Mutations at a nanobody interface with a Chlorobiaceae carrier domain-containing protein

Target sequence: MASLSKDEIREQLLRYLDETFPLFDPEAPDDTPMTEHGVDSLGTTNIVVHLEQRYLIRIDDSEITRANLGSVGALANFLDAKLNA

Starting nanobody (VHH) sequence: QVQLVESGGGLVQAGGSLRLSCAASGFSISDDVMRWYRQAPGKEREWVAAINPSGSETYYADSVKGRFTISRDNAKNTVYLQMNSLKPEDTAVYYCNVALYYGGGGVTSYWGQGTQVTVSA

This is the structural model for those sequences.
Amino acid sequence: MASLSKDEIREQLLRYLDETFPLFDPEAPDDTPMTEHGVDSLGTTNIVVHLEQRYLIRIDDSEITRANLGSVGALANFLDAKLNA
Amino acid sequence: QVQLVESGGGLVQAGGSLRLSCAASGFSISDDVMRWYRQAPGKEREWVAAINPSGSETYYADSVKGRFTISRDNAKNTVYLQMNSLKPEDTAVYYCNVALYYGGGGVTSYWGQGTQVTVSA
């Protein structure tokens, strides 16, 4: 089985965010802050739990940062590094 | 060809009801989040309601909670917006929306032409 590419990771993230956050805009630029998609701190927790369960990974509290989780682009980069390190 | 067609708009007195329909063609809605938006003259388009693929989760803007109900009939490839207790501030063109994912990271949003809802005082 081939590992997930970054494009595949990004598409899975877009589908999840689209289904979970009613204000999410999948065509917004990837650097759009998650707060502009209507994601608050509870939404961030939902994302973390989802990623841990979906991809069977651990996300330490120290990794819960705007740099890692603050946009679609950040999330895709963070997940790619976690899954393909 | 992907197409969304809204219908069911009209003129209604305040306190009245309307049911909007969004008929989809060129794709099956069964795997997709469906949304309603509205746009009043001179204002930006605003989100109204969303429904997940199975219909088990629905979401509403605060301004319409308790008055509007989104639903879907995947067999008929159609999404509905039941609008009750209508107010003049609900006057707008109502749009149906979907984002479709094409693989390889591609996503495209589709919009219907809209249906006019006018609520008289």
């Amino acid at each position: 089985m081939a590992s997930l590419s970054k494009d595949e990771i990004r598409e899975q993230l877009l589908r999840y965010l689209d289904e979970t956050f009613p204000l999410f805009d999948p065509e917004a630029p990837d650097d759009t802050p998650m707060t502009e998609h209507g994601v608050d701190s509870l939404g961030t927790t939902n994302i973390v739990v989802h990623l841990e369960q979906r991809y069977l990974i651990r996300i330490d509290d120290s990794e819960i940062t705007r740099a890692n989780l603050g946009s679609v682009g950040a999330l895709a980069n963070f997940l790619d590094a976690k899954l393909n390190a | 060809q992907v197409q969304l067609v809204e219908s069911g708009g009209g003129l209604v007195q305040a306190g009245g009801s309307l049911r909007l329909s969004c008929a989809a063609s060129g794709f099956s809605i069964s795997d997709d989040v469906m949304r309603w938006y509205r746009q009043a003259p001179g204002k930006e388009r605003e989100w109204v309601a969303a429904i997940n693929p199975s219909g088990s989760e629905t979401y509403y803007a605060d301004s319409v909670k308790g008055r509007f109900t989104i639903s879907r009939d995947n067999a008929k490839n159609t999404v509905y917006l039941q609008m009750n207790s209508l107010k003049p501030e609900d006057t707008a063109v109502y749009y149906c929306n979907v984002a479709l994912y094409y693989g390889g990271g591609g996503v495209t949003s589709y919009w219907g032409q809209g249906t006019q809802v006018t609520v008289s005082a």

The site on this carrier domain-containing protein comprises a helical face, from Asp7 to Thr20, and the loop that follows, from Phe21 to Glu27. The nanobody's CDR3 lies along the helix and reaches target Pro26 and Glu27. CDR1 and CDR2 meet the end of the helix and the start of the loop, while framework Trp47 rests against target Pro22 and Leu23.

All structures and binding effects are computed predictions, not measurements. Numbering is sequential along each chain and follows no antibody scheme. Each design is made from and compared with the incumbent, the best design so far, which is initially the starting nanobody.

1. D32F replaces a CDR1 aspartate that has no steady contact with the target. The variant is predicted to bind worse, and the incumbent stays. Phe32 only grazes target Arg15, and binder Tyr101 loses its packing against target Glu11. In this background, the ring seems to gain too little contact to offset that loss.

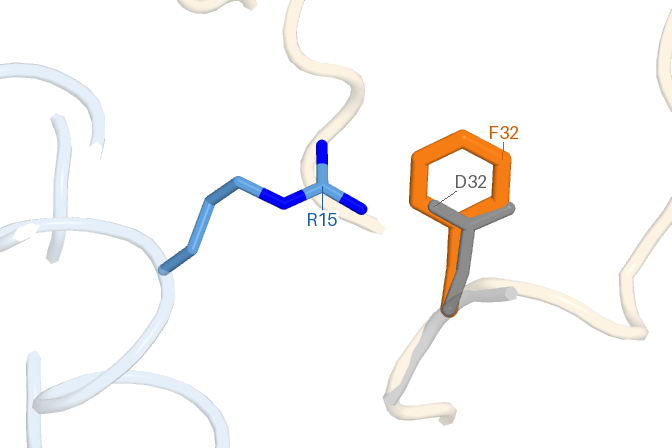
D32F is shown near target Arg15, with the old side chain in gray, the new one in orange and the target in blue. Throughout, dashed lines are the polar contacts of just the one model drawn; the text goes by what most predictions agree on, which may be fewer bonds.

2. Y101F removes the hydroxyl from a CDR3 tyrosine that lies against target Glu11, Leu14, Arg15, Asp18 and Pro26 and hydrogen-bonds to Asp18. Predicted binding goes down, and the mutation is dropped. Phe101 loses the Asp18 bond and the Glu11 contact, and binder Val33 no longer packs against Asp18. New backbone hydrogen bonds, from Phe101 to target Arg15 and from binder Gly104 to target Glu11, apparently fail to compensate here.

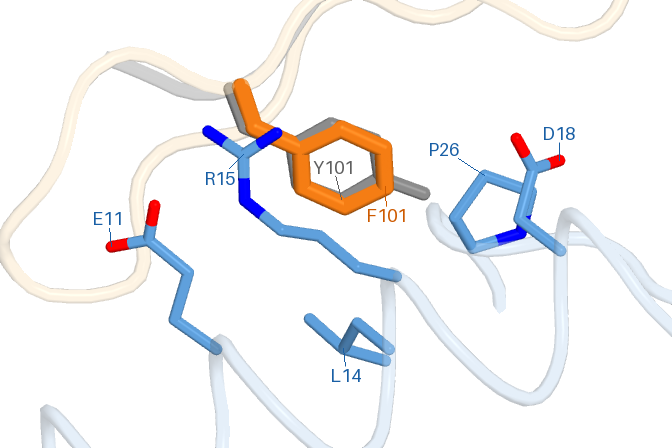
Y101F is shown with target Glu11, Leu14, Arg15, Asp18 and Pro26.

3. Y59F and G103K change a CDR2 tyrosine resting on target Pro22 and a CDR3 glycine whose backbone hydrogen-bonds to target Glu11. The pair reduces predicted affinity and is not kept. Phe59 still meets Pro22, but Lys103 has no steady contact, and binder Tyr101 also loses Glu11. A looser hold on that glutamate may be responsible, although this design alone cannot separate the mutations.

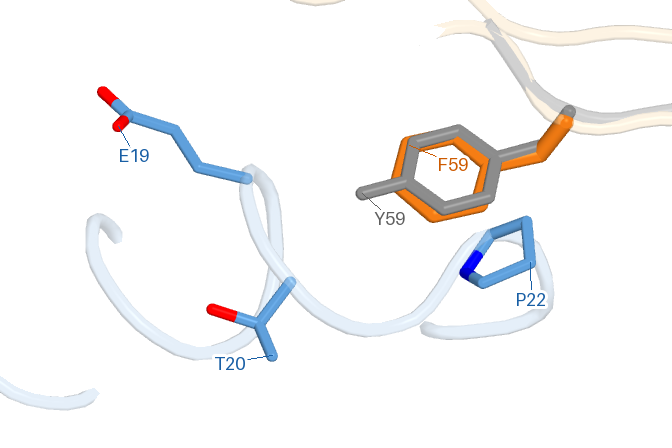
Y59F is shown with target Glu19, Thr20 and Pro22.

4. G104P and G105D replace adjacent CDR3 glycines. Gly104 brushes target Asp7 and Glu11, and the Gly105 backbone hydrogen-bonds to target Arg10. The variant is predicted to bind far worse and is discarded. It cannot be placed reliably on the target. Proline may restrict the loop's shape, or aspartate may be repelled by the acidic residues nearby.

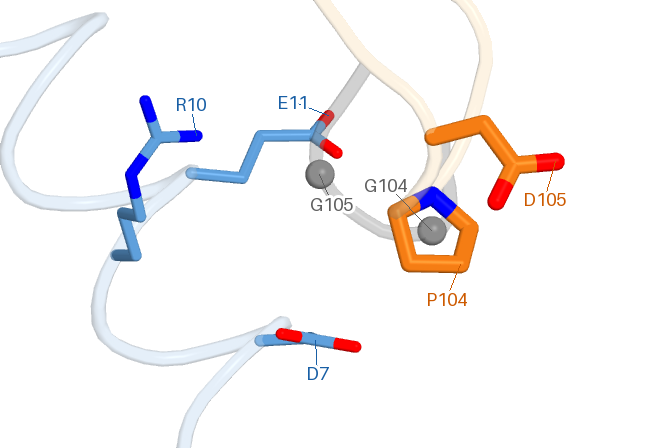
G104P and G105D are laid onto the incumbent's pose beside target Asp7, Arg10 and Glu11.

5. V33N and T108H alter a CDR1 valine packed against target Asp18 and Glu19 and a CDR3 threonine that just reaches target Glu27. Computed binding falls sharply, so the incumbent stands. No dependable complex emerges. A polar amide may suit the packed position 33 poorly, but the histidine could equally be the cause.

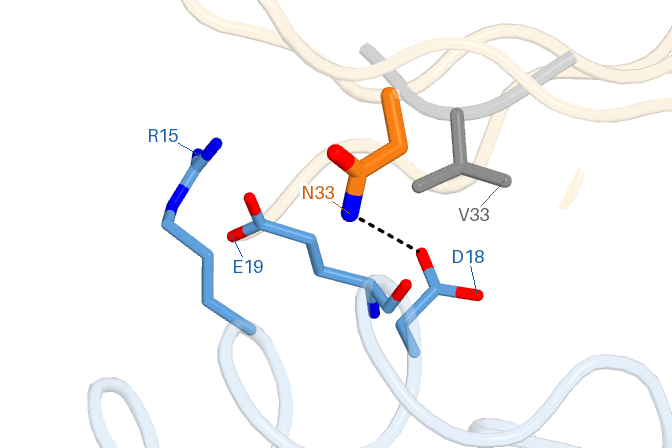
V33N is shown with target Arg15, Asp18 and Glu19.

6. Y59F, now alone, removes the hydroxyl from the CDR2 ring on target Pro22. The substitution is about neutral for predicted affinity and is not adopted. Phe59 keeps the proline contact, suggesting that the hydroxyl adds little. This points to G103K as the likely liability in design 3.

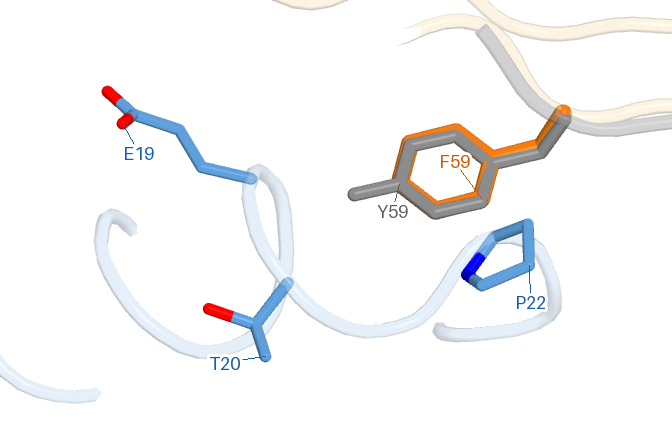
Y59F is shown beside target Glu19, Thr20 and Pro22.

7. P53N, Y59F and Y101I come together. In CDR2, Pro53 packs against target Glu19 and Tyr59 against Pro22; in CDR3, Tyr101 spans the target helix and Pro26 and bonds to Asp18. The variant is predicted to bind better and becomes the incumbent. Asn53 adds a hydrogen bond to Glu19, and Phe59 stays on Pro22. Ile101 covers target Leu14, Arg15 and Asp18, with a backbone bond to Arg15. Binder Ala99 and Val107 gain packing against target Pro26 and Glu27, respectively, and the backbone bond to target Glu11 passes from binder Gly103 to Gly104. These gains plausibly outweigh the lost tyrosine hydrogen bond, but no single mutation can take the credit.

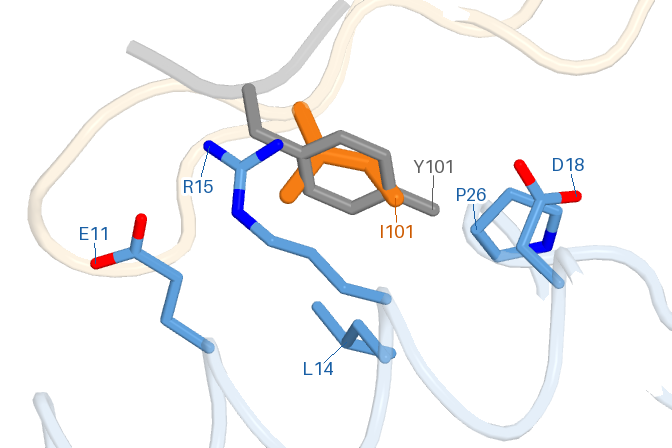
Y101I is shown with target Glu11, Leu14, Arg15, Asp18 and Pro26.

8. N52H enlarges a CDR2 asparagine in marginal contact with target Glu19. Predicted binding drops steeply, and Asn52 stays. The variant has no trustworthy placement on the target. So slight an original contact does not explain the loss, though the ring may crowd the interface or distort CDR2.

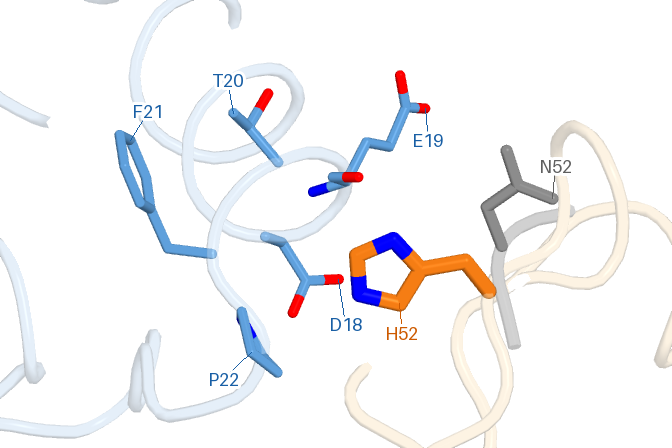
N52H is shown with target Asp18 through Pro22.

9. N53D, F59Y and V107I affect the CDR2 asparagine bonded to target Glu19, the CDR2 ring on target Pro22 and the CDR3 valine against target Pro26 and Glu27. Together they greatly reduce predicted affinity, and none is kept. The bound arrangement is uncertain. Repulsion between Asp53 and Glu19 is a reasonable suspect, but the mutation is not tested alone.

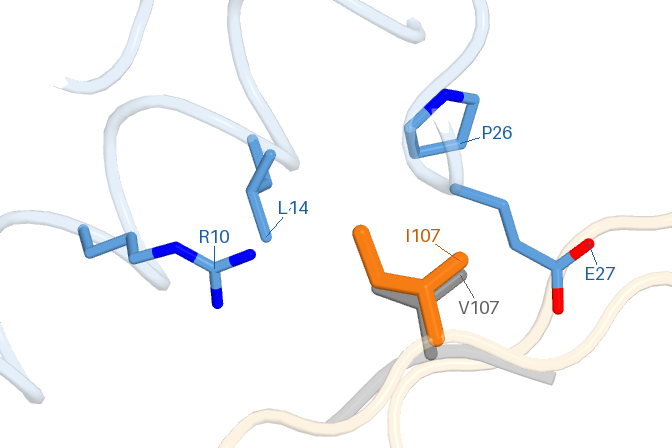
V107I is laid onto the incumbent's pose beside target Arg10, Leu14, Pro26 and Glu27.

10. G105N adds a side chain to the CDR3 glycine whose backbone bonds to target Arg10. The variant is expected to bind worse and is set aside. Asn105 packs against Arg10 and hydrogen-bonds both to it and to the backbone of target Asp7, but binder Gly104 loses its bond to target Glu11. The new contacts may come at the price of a loop shape that glycine permits.

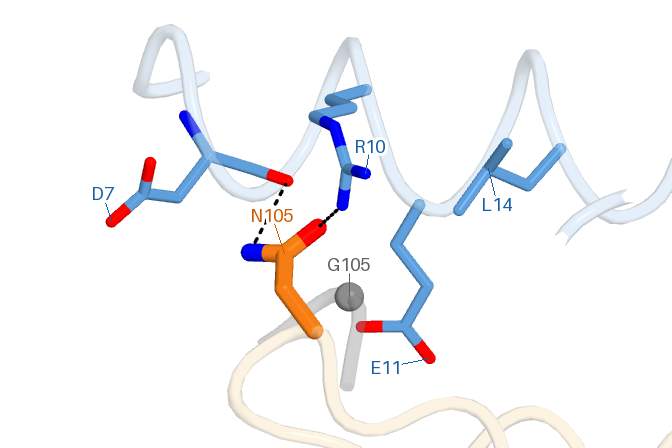
G105N is shown with target Asp7, Arg10, Glu11 and Leu14.

11. A99S adds a hydroxyl to the CDR3 alanine against target Pro26. Modelled binding stays about level, and the incumbent is retained. Ser99 makes the same contact and gains no hydrogen bond to the target, so either small side chain appears to fit.

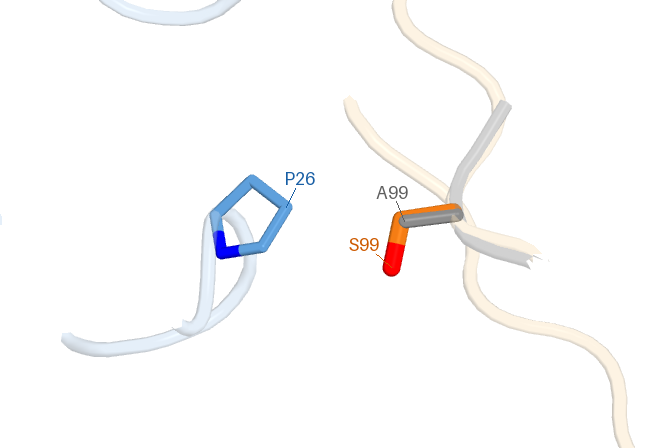
A99S is shown with target Pro26.

12. R35T removes the CDR1 arginine that forms a salt bridge with target Asp18 and hydrogen-bonds to the target backbone at Asp18, Phe21 and Pro22. The substitution severely reduces predicted affinity and is rejected. No reliable pose is found. Threonine is uncharged and probably too short to reach the backbone carbonyls where the helix gives way to the loop.

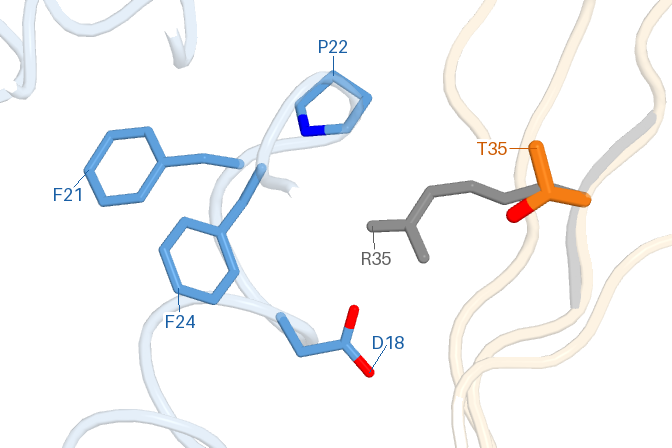
R35T is laid onto the incumbent's pose beside target Asp18, Phe21, Pro22 and Phe24.

13. G103K returns alone, at a CDR3 glycine that now only skims target Glu11 and Arg15. The variant is predicted to bind better and becomes the incumbent. Lys103 touches the same residues just as lightly, so contacts do not explain the gain, although a positive charge may suit this largely acidic site. Unlike in design 3, position 103 has no backbone bond to Glu11 to lose, which may account for the difference.

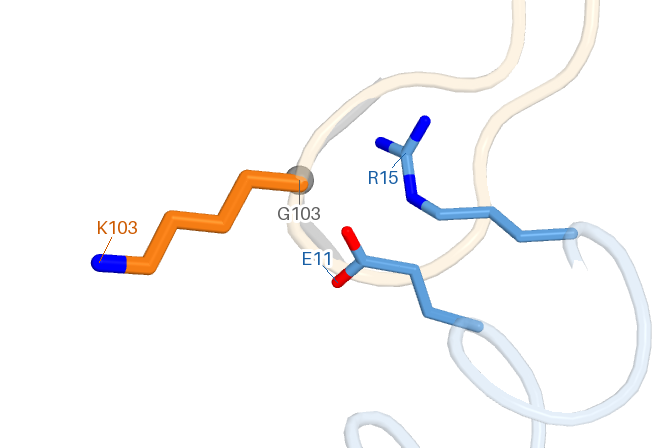
G103K is shown with target Glu11 and Arg15.

14. I101G strips the side chain from the CDR3 residue that covers target Leu14, Arg15 and Asp18 and bonds through its backbone to Arg15. Predicted binding goes down heavily, and Ile101 stays. The complex cannot be modelled with confidence. Glycine probably leaves the helix face uncovered and makes the loop more flexible.

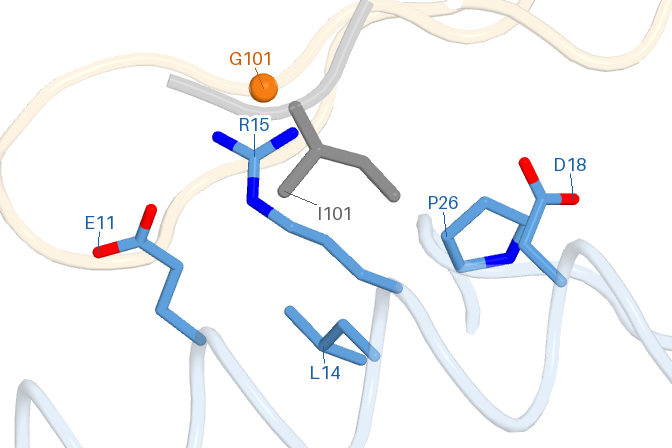
I101G is laid onto the incumbent's pose beside target Leu14, Arg15 and Asp18.

15. F59Y, Y102W and G104D change the CDR2 ring on target Pro22, a CDR3 tyrosine grazing target Glu11 and Arg15, and the glycine whose backbone bonds to Glu11. The variant is predicted to bind far worse and is discarded. Tyr59 keeps Pro22 and Trp102 brushes Glu11, while Asp104 loses the backbone bond and just reaches target Asp7. An acid near Asp7 and Glu11 is plausibly unfavorable, though the bulky tryptophan may contribute.

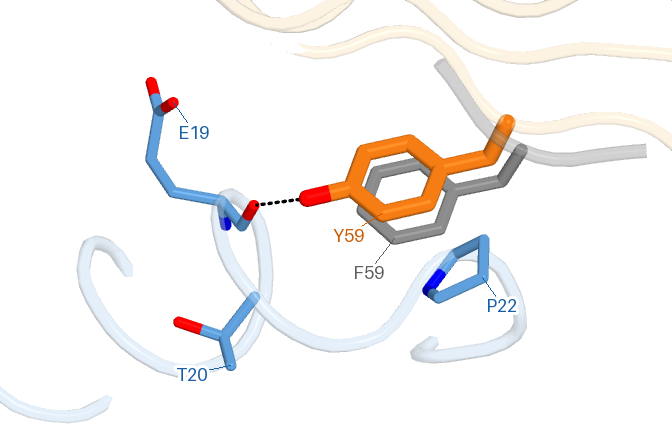
F59Y is shown with target Glu19, Thr20 and Pro22.

16. N53Q, F59P and I101G replace the CDR2 asparagine that packs against target Glu19 and now bonds to it through its backbone, the ring on target Pro22, and the CDR3 isoleucine on the target helix. Computed binding falls far below the incumbent's, and none is carried forward. No credible pose results. I101G was very damaging alone and could be sufficient, leaving the effects of the other mutations unknown.

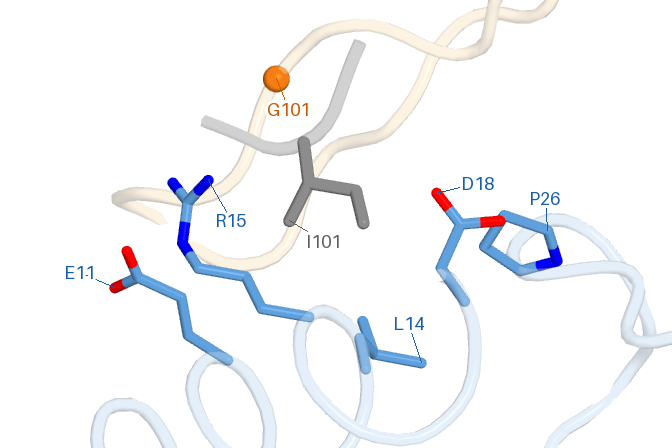
I101G is overlaid on the incumbent's pose near target Glu11, Leu14, Arg15, Asp18 and Pro26.

17. D32F and V33A alter CDR1 neighbors: an aspartate now lightly touching target Glu19 and a valine packed against target Asp18 and Glu19. The pair enhances predicted affinity and gives the new incumbent. Phe32 grazes target Arg15 and Glu19, while Ala33 packs against Glu19 and adds a backbone hydrogen bond to it. Binder Arg35 and Ala50 gain packing against target Pro22, although binder Ser109 loses its backbone bond to target Glu27. The smaller alanine may let the nanobody settle closer. D32F alone was unfavorable in a different background, so its share here is unresolved.

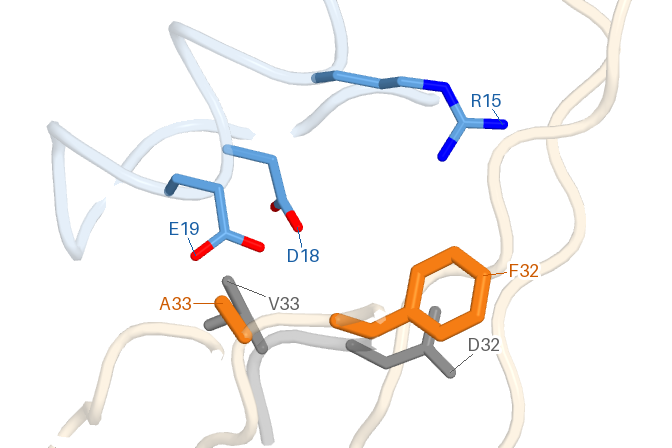
V33A and D32F are shown with target Arg15, Asp18 and Glu19.

18. R35I, N52Y and A99V replace the CDR1 arginine engaging target Asp18, Phe21 and Pro22, the CDR2 asparagine at the edge of target Glu19, and the CDR3 alanine on target Pro26. The variant is predicted to bind far worse and is dropped. Its position on the target is unreliable. The result agrees with designs 8 and 12, suggesting that the missing arginine, added bulk at position 52, or both are to blame; A99V cannot be judged separately.

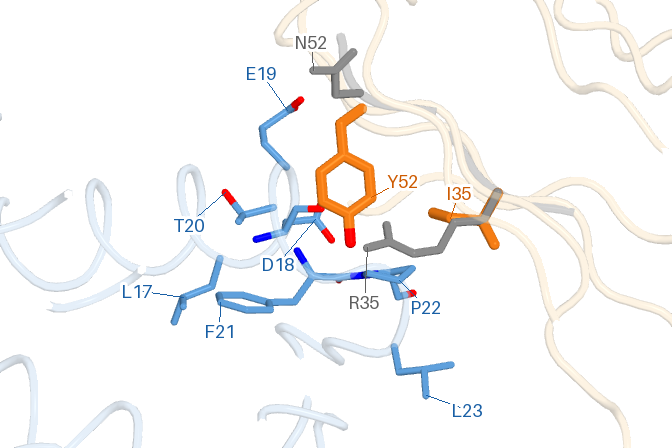
R35I and N52Y are laid onto the incumbent's pose beside target Leu17 through Leu23.

19. A33R puts a long, positive side chain on the CDR1 residue that packs against and bonds to target Glu19. The substitution strongly reduces predicted affinity, and the incumbent stays. Arg33 forms a salt bridge with target Asp18, packs against Asp18 and Pro22, and bonds to the target backbone at Asp18, Phe21 and Phe24. Binder Ser109 regains its backbone bond to target Glu27. However, binder Arg35 trades its bonds to the target backbone at Asp18, Phe21 and Pro22 for bonding at Phe24. The new arginine appears to displace a better-placed one.

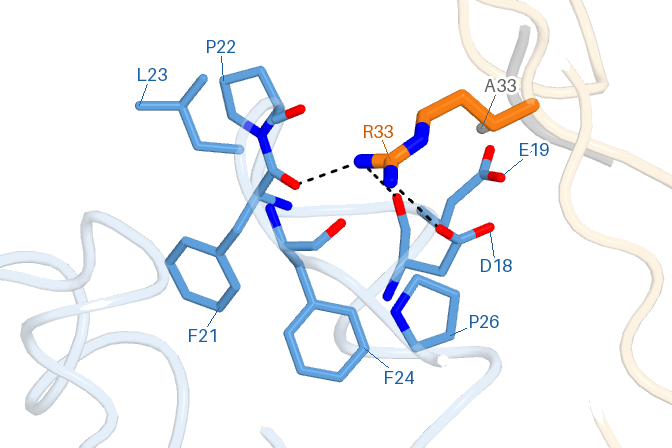
A33R is shown with target Asp18, Glu19, Phe21, Pro22 and Phe24.

The best design overall is design 17, which carries D32F, V33A, P53N, Y59F, Y101I and G103K. It is predicted to bind far better than the starting nanobody, and its interface is modelled with confidence.

Final sequence: QVQLVESGGGLVQAGGSLRLSCAASGFSISDFAMRWYRQAPGKEREWVAAINNSGSETFYADSVKGRFTISRDNAKNTVYLQMNSLKPEDTAVYYCNVALIYKGGGVTSYWGQGTQVTVSA

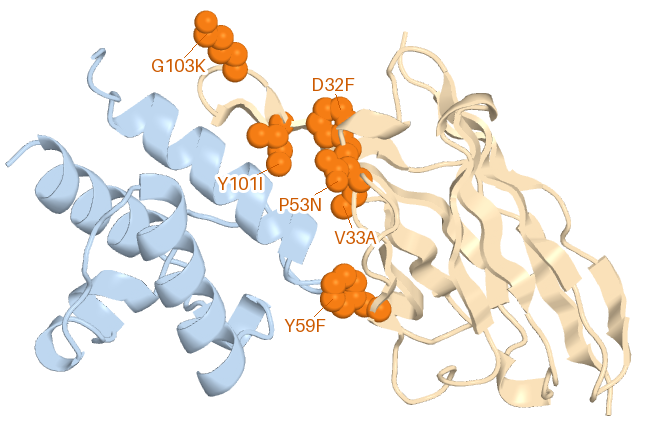
The final complex is shown with the target in pale blue, the binder in pale orange and the side chains that differ from the start as orange spheres.

The predictions favor a binder built around Arg35, which pairs with target Asp18 and reaches the backbone at the end of the helix, and a hydrophobic side chain at position 101, isoleucine in the best design, across target Leu14, Arg15 and Asp18. The target's loop prolines take mostly nonpolar cover. Pro22 is met by binder Trp47, Ala50 and either phenylalanine or tyrosine at position 59, and Pro26 by binder Val107 and a small residue at position 99.

Around this core, the favored design packs and hydrogen-bonds to target Glu19 through a small Ala33 and Asn53, and bonds to target Glu27 through Ser109. It keeps glycines at positions 104 and 105, whose backbones reach target Glu11 and Arg10. Lysine at position 103 is favored in the background where Gly104 already holds Glu11.

The predictions argue against replacing binder Arg35, removing the side chain at 101, or placing histidine at 52, asparagine at 105 or a competing arginine at 33. Aspartates at 53, 104 and 105 are also suspect beside this acidic surface, although they appear only in combined mutations. Added contacts are no guarantee of better predicted binding when they displace existing hydrogen bonds.